Designing a minibinder for a Bacillota DUF2508 domain-containing protein

This site on a DUF2508 domain-containing protein from Bacillota mixes exposed hydrophobic side chains with charged and polar ones. A binder has to cover the oily surface without burying charges that lack a partner. All structures and binding effects here were computed rather than measured.

Target sequence: MAKKCNGDRPKKDDKSILKEIEEAKEELQIAEKAFQWAKNEPEEIDAAIARLEAAMIRYNVLIRKAKDMGIKKEIWPQ

Starting binder: DREKKQKAALSTAKSAIAEATKNRSPAEAKALRDAVKTALDTANKQGVDEKLKNKVKRIFNLFFQLFELLID

The two are predicted to dock like this:
Amino acid sequence: MAKKCNGDRPKKDDKSILKEIEEAKEELQIAEKAFQWAKNEPEEIDAAIARLEAAMIRYNVLIRKAKDMGIKKEIWPQ
Amino acid sequence: DREKKQKAALSTAKSAIAEATKNRSPAEAKALRDAVKTALDTANKQGVDEKLKNKVKRIFNLFFQLFELLID
């Protein structure tokens, strides 16, 4: 029977949102690089912009959610 | 001719997005936002592709929304 540590972990919601923010920031950086490397071709540019826009929307949503939860922005990943 | 103008506008948009992504200070991001807006206005006067301009404008608005969240 395994003994679990409980009660000394941070809230699951706080931990999950911080991880999601970090992952969203990584995707935003990847999408920005994809935009920088996109050829001057309309379809490649459209795809890179769509990826970048989606990554930014998710990042903005997560930052707003963290702010509503009272998480200090000094600990938010950039 | 037209292609040259589109390439210049794309390069301007790439530079502006890169700077906005790198900014970690709300004050610096706000100043960069104003500079990007000026560059987009200049590109618009040069007859740059409207579709590309609108897409970059949406990305810029998303950066502005983010920085408003962070300034508060």
């Amino acid at each position: 029977m395994a003994k679990k540590c409980n009660g000394d972990r941070p809230k699951k919601d706080d931990k999950s949102i911080l991880k999601e923010i970090e992952e969203a920031k990584e995707e935003l950086q990847i999408a920005e690089k994809a935009f920088q490397w996109a050829k001057n071709e309309p379809e490649e540019i459209d795809a890179a912009i769509a990826r970048l826009e989606a990554a930014m929307i998710r990042y903005n949503v997560l930052i707003r959610k963290a702010k509503d939860m009272g998480i200090k922005k000094e600990i938010w990943p950039q | 001719d037209r292609e040259k103008k589109q390439k210049a506008a794309l390069s301007t948009a790439k530079s502006a997005i890169a700077e906005a992504t790198k900014n970690r200070s709300p004050a610096e991001a706000k100043a960069l936002r104003d500079a990007v807006k000026t560059a987009l206005d200049t590109a618009n006067k040069q007859g740059v592709d409207e579709k590309l301009k609108n897409k970059v404008k949406r990305i810029f608005n998303l950066f502005f929304q983010l920085f408003e969240l962070l300034i508060d």

The 72-residue binder laid helix 1 against the region around target Phe35, and helix 3 along the stretch from target Asp46 to Trp76. Each design made replacements in the running best, initially this starting binder.

The first replacement, L62R, changed a helix 3 leucine that lay against target Glu53, Met56 and Ile57. Predicted affinity was lower, and no reliable binding arrangement emerged. Any attraction between arginine and Glu53 probably could not repay the loss of hydrophobic packing.

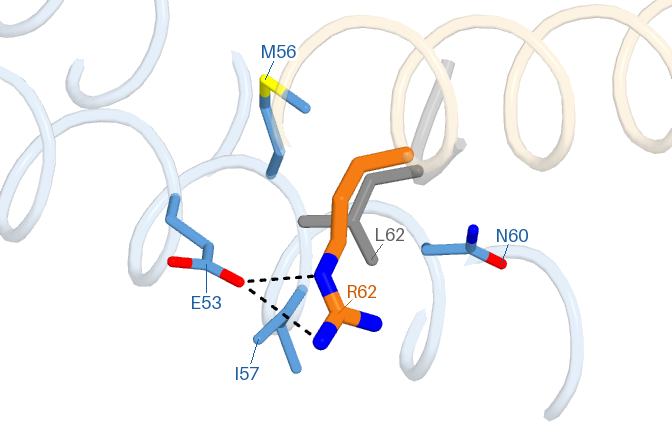
L62R, with the old side chain gray, the new one orange, and target Glu53, Met56, Ile57 and Asn60 blue. The close-ups each come from a single predicted structure, whose polar contacts are dashed; the text goes by what most predictions agree on, which may be fewer bonds.

The next design combined L62R with I59L and L66R. Binder Ile59 had touched target Ile49 and Leu52, while Leu66 had met target Tyr59, Asn60 and Ile63. Again predicted affinity was lower, with the binder's placement uncertain. The arginines were the likelier cause, though I59L was never tested alone.

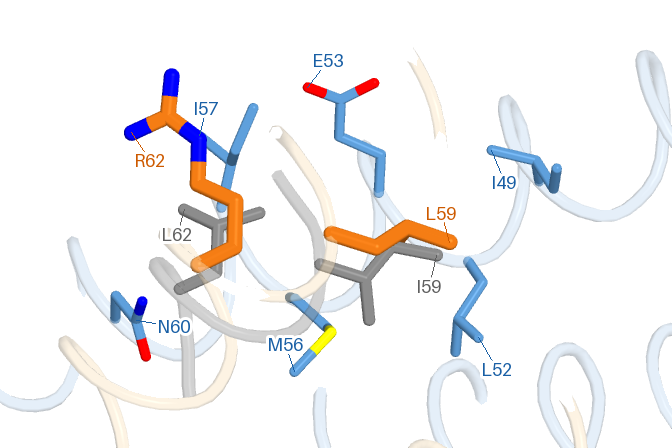
L62R and I59L with target Ile49, Leu52, Glu53, Met56, Ile57 and Asn60.

L52F enlarged a binder leucine that only grazed target Ile45 and Ile49. Predicted affinity was essentially unchanged, so leucine stayed. The ring rested against both isoleucines, but this extra contact brought no evident benefit.

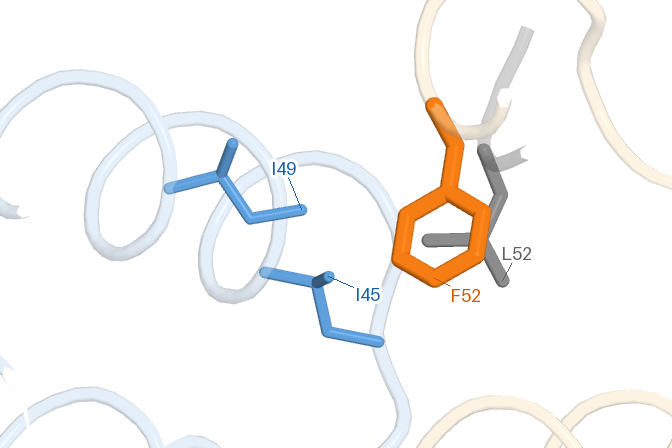
L52F beside target Ile45 and Ile49.

F63Y added a hydroxyl to the binder ring lying on target Met56. Predicted affinity was higher, and this became the running best. Tyr63 kept that contact and binder Leu66 also reached Met56, while binder Leu69 lost target Arg64. The hydroxyl may have suited nearby target Glu32, although no steady hydrogen bond appeared at this stage.

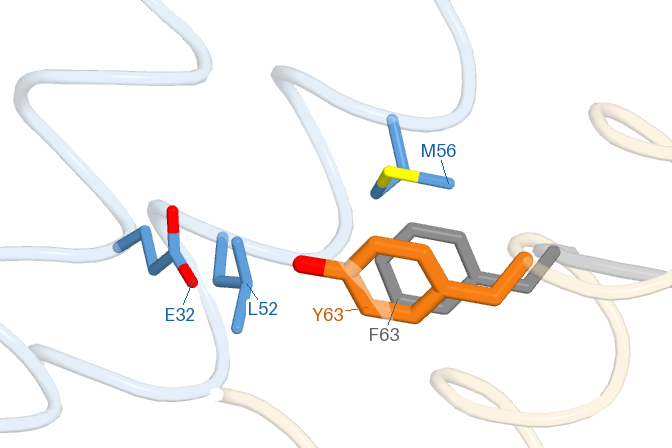
F63Y with target Glu32, Leu52 and Met56.

S11A removed the hydroxyl from a helix 1 serine with no consistent target contact. Predicted affinity stayed about level, and the replacement was dropped. Alanine likewise found no partner, which probably explained the indifference.

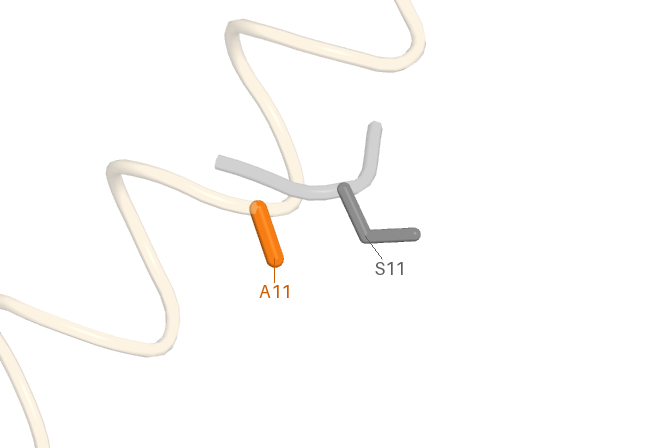
S11A, with no target residue near enough to draw.

L69Y put an aromatic ring in place of a leucine that touched target Asn60 and Ile63 and made a backbone hydrogen bond to Lys67. The result was a much lower predicted affinity. No dependable complex was modelled, but tyrosine may have been too bulky for this spot.

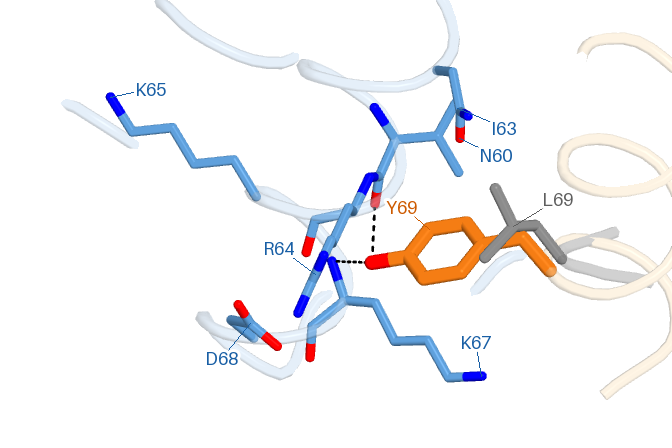
L69Y among target residues including Asn60, Ile63, Arg64 and Lys67.

L10G removed the side chain nestled against target Phe35, Asn40 and Ile45. Predicted affinity came out lower. Glycine made no steady contact and the binder shifted: its Ile59 gained target Glu53, but Lys7 left target Asn40 and Lys14 lost its hydrogen bonds to target Gln36. Leu10 appeared to anchor helix 1.

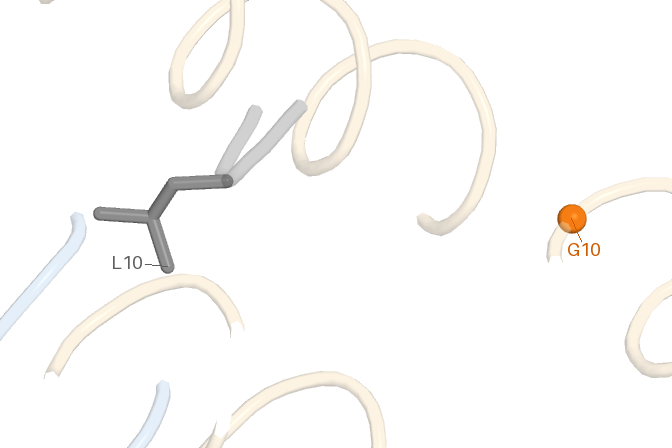
L10G, with the old binder laid onto the new pose and no target residue near enough to draw.

A13G took away a methyl group that lightly brushed target Phe35. This too gave lower predicted affinity. That touch disappeared, as did the backbone hydrogen bond from binder Lys14 to target Gln36, perhaps because glycine loosened the helix.

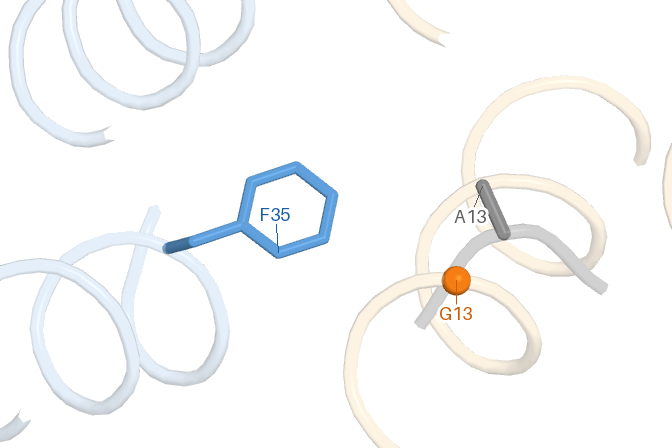
A13G beside target Phe35.

L52M returned to the binder leucine at the edge of target Ile45 and Ile49. Predicted affinity was lower, and the binder could not be placed reliably. With phenylalanine tolerated here, methionine's flexibility may have been the cost, though the contacts did not settle this.

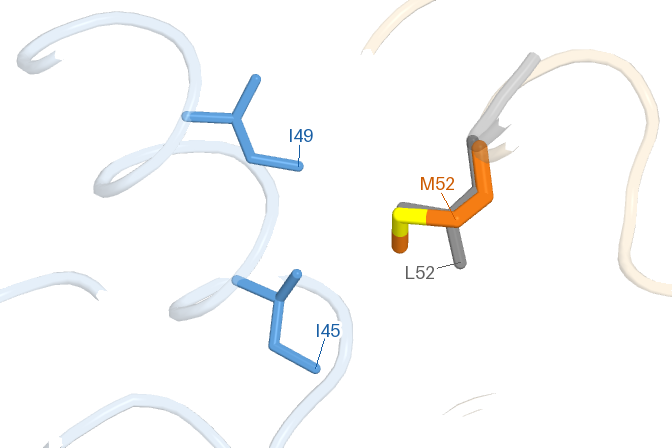
L52M beside target Ile45 and Ile49.

Y63E exchanged the tyrosine on target Met56 for an acid. Lower predicted affinity followed, with no well-defined complex. Glutamate probably covered the methionine less well than either aromatic ring, and may have repelled target Glu32.

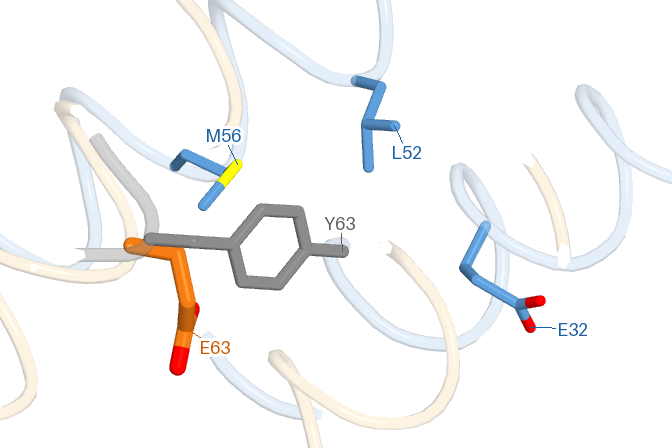
Y63E with target Glu32, Leu52 and Met56.

L69E placed an acid where leucine met target Asn60 and Ile63. Predicted affinity was lower and the binding geometry uncertain, despite target Arg64 and Lys67 nearby. Together with the tyrosine result, this suggested a need for a nonpolar side chain of moderate size.

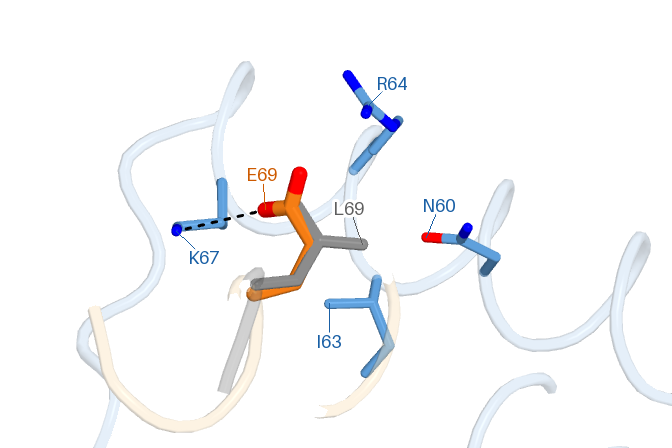
L69E with target Asn60, Ile63, Arg64 and Lys67.

K14E reversed the charge of a lysine that lay along target Phe35 and Gln36 and hydrogen-bonded to the backbone of Gln36 and Ala38. The design had lower predicted affinity and no trustworthy pose. Lysine probably capped the carbonyls exposed at the end of the target helix, which a carboxylate would repel.

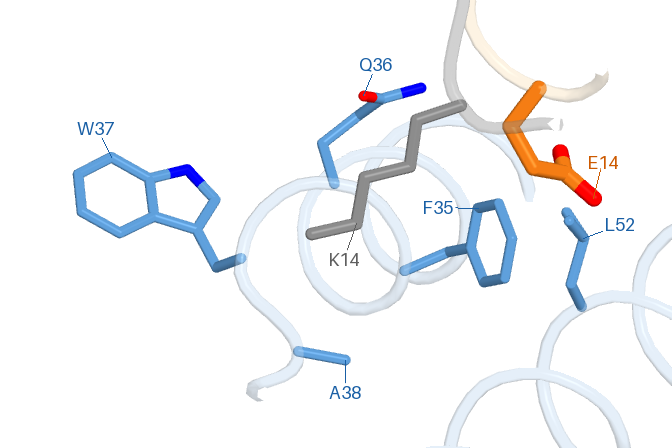
K14E laid onto the earlier design's pose, with target residues including Phe35, Gln36 and Ala38.

L52K introduced a charge where the binder's leucine skimmed target Ile45 and Ile49. Predicted affinity was far lower, and no convincing arrangement was found. Since lysine fared worse than either nonpolar replacement, the position may have been partly buried, against the target or within the binder.

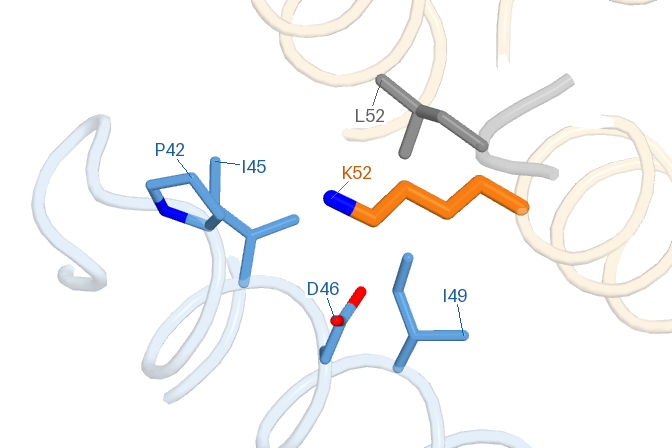
L52K with target Pro42, Ile45, Asp46 and Ile49.

K7R, E19Q and Q65E came together. Lys7 had rested on target Asn40, Glu19 had no steady partner, and Gln65 had grazed target Asn60 and Arg64. Predicted affinity was higher, and all three joined Tyr63 in the running best. Arg7 only brushed Asn40, Glu65 only brushed Asn60, and Gln19 stayed clear. Binder Ile59 gained target Glu53 and Leu69 regained Arg64, while binder Leu66 lost Asn60. These small shifts neither explained the gain nor singled out one replacement.

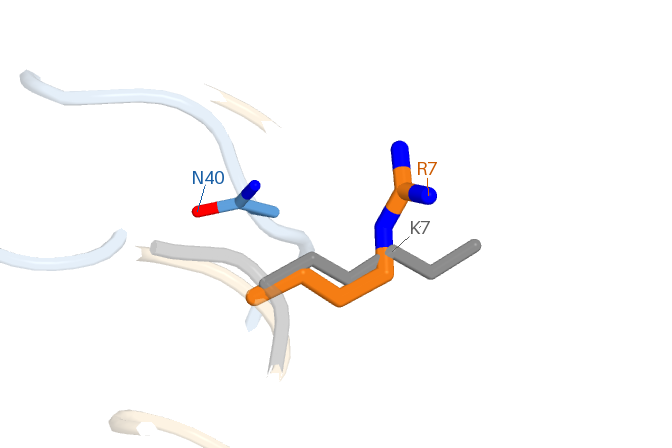
K7R beside target Asn40.

V56F enlarged a helix 3 valine that scarcely reached target Ile49. Predicted affinity was much higher, making this the running best. The ring packed against target Phe35 and Ile49, apparently filling a hydrophobic gap between the two target helices. Elsewhere, binder Gln6 gained a hydrogen bond to target Asn40, and binder Leu70 reached target Gln78.

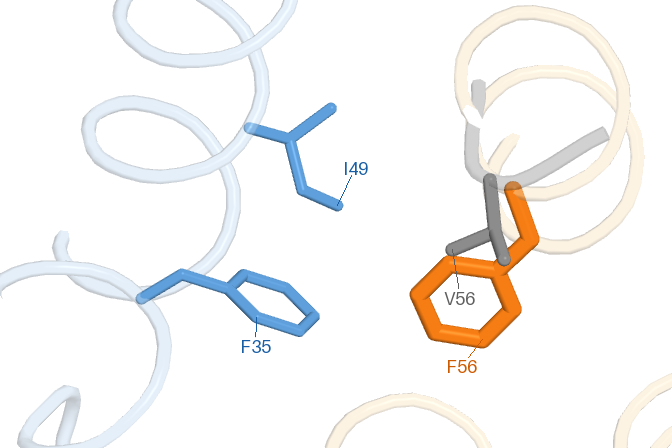
V56F with target Phe35 and Ile49.

A18V, T21V and E68K replaced an alanine grazing target Gln36, a threonine against target Glu32 and a glutamate brushing target Lys67. Together they gave far lower predicted affinity. Val18 pressed on target Phe35 and Gln36, while the other two kept their contacts. Target Asn40 traded hydrogen bonds with binder Glu3 and Gln6 for ones with Ser11 and Lys14, and binder Leu10 left Phe35. Added bulk may have displaced helix 1, but no replacement was isolated.

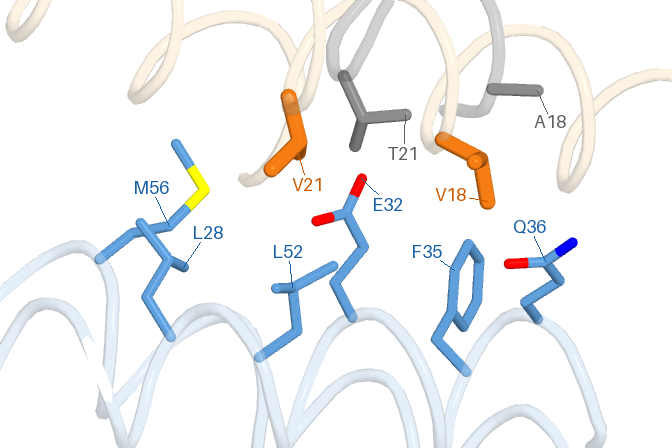
T21V and A18V, with the old binder laid onto the new pose, near target Glu32, Phe35 and Gln36.

L10I, K14E and I17F changed three binder residues that all touched target Phe35. Predicted affinity was much lower, with the complex poorly defined. K14E had already been unfavorable alone, and reshaping its two hydrophobic neighbors may have added to the cost.

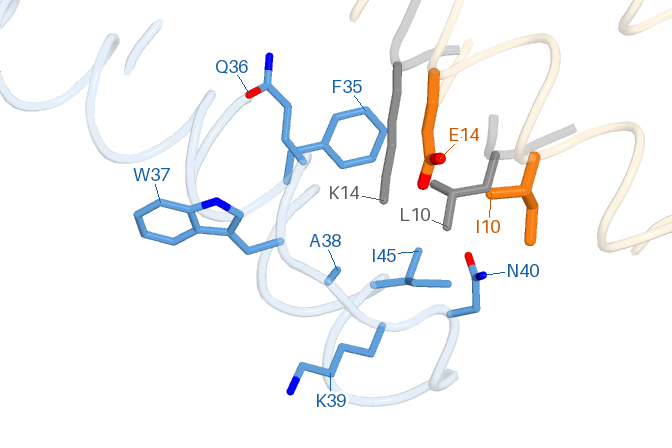
K14E and L10I with target Phe35 through Asn40 and Ile45.

E3A, L66R and L69E altered both ends of the interface. Glu3 had made a backbone hydrogen bond to target Asn40, Leu66 had covered target Met56 and Tyr59, and Leu69 had met target Asn60, Ile63, Arg64 and Lys67. Predicted affinity ended far lower. Ala3 had no steady contact, Arg66 lay on Tyr59 and Asn60, and Glu69 merely grazed Lys67. Binder Leu10 also lost target Phe35. Losing both leucines probably mattered most, though only L69E had been tried alone.

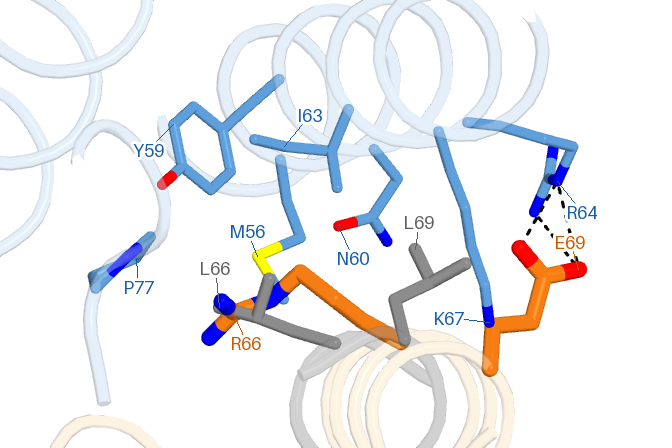
L69E and L66R with target residues including Met56, Tyr59, Asn60, Ile63 and Lys67.

The best design overall carried K7R, E19Q, V56F, F63Y and Q65E. It had a confidently modelled interface and much higher predicted affinity than the start.

Final binder: DREKKQRAALSTAKSAIAQATKNRSPAEAKALRDAVKTALDTANKQGVDEKLKNKFKRIFNLYFELFELLID

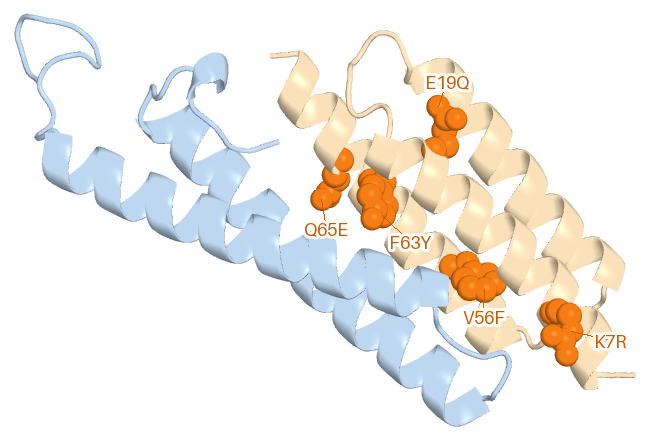
The final complex, with the target pale blue, the binder pale orange and the changed side chains as orange spheres.

For this target, the predictions favored a hydrophobic stripe along binder helix 3. Phe56 bridged target Phe35 and Ile49, and Tyr63 covered target Met56 while hydrogen-bonding to Glu32 in the final model. Binder Ile59 and leucines 62, 66 and 69 continued the stripe, with the clearest evidence for 62 and 69. On helix 1, they favored Leu10 for packing, alanine over glycine at 13, and Lys14 for bonding to the target backbone. Salt bridges from binder Arg24, Lys55 and Arg58 to target Glu32, Asp46 and Glu53, respectively, lined the edge but were never varied.

The predictions disfavored lysine or methionine at binder position 52, arginine at 62, glutamate at 14, 63 or 69, tyrosine at 69, and glycine at 10. An opposite charge nearby on the target was not enough reason to give up a well-packed hydrophobic side chain.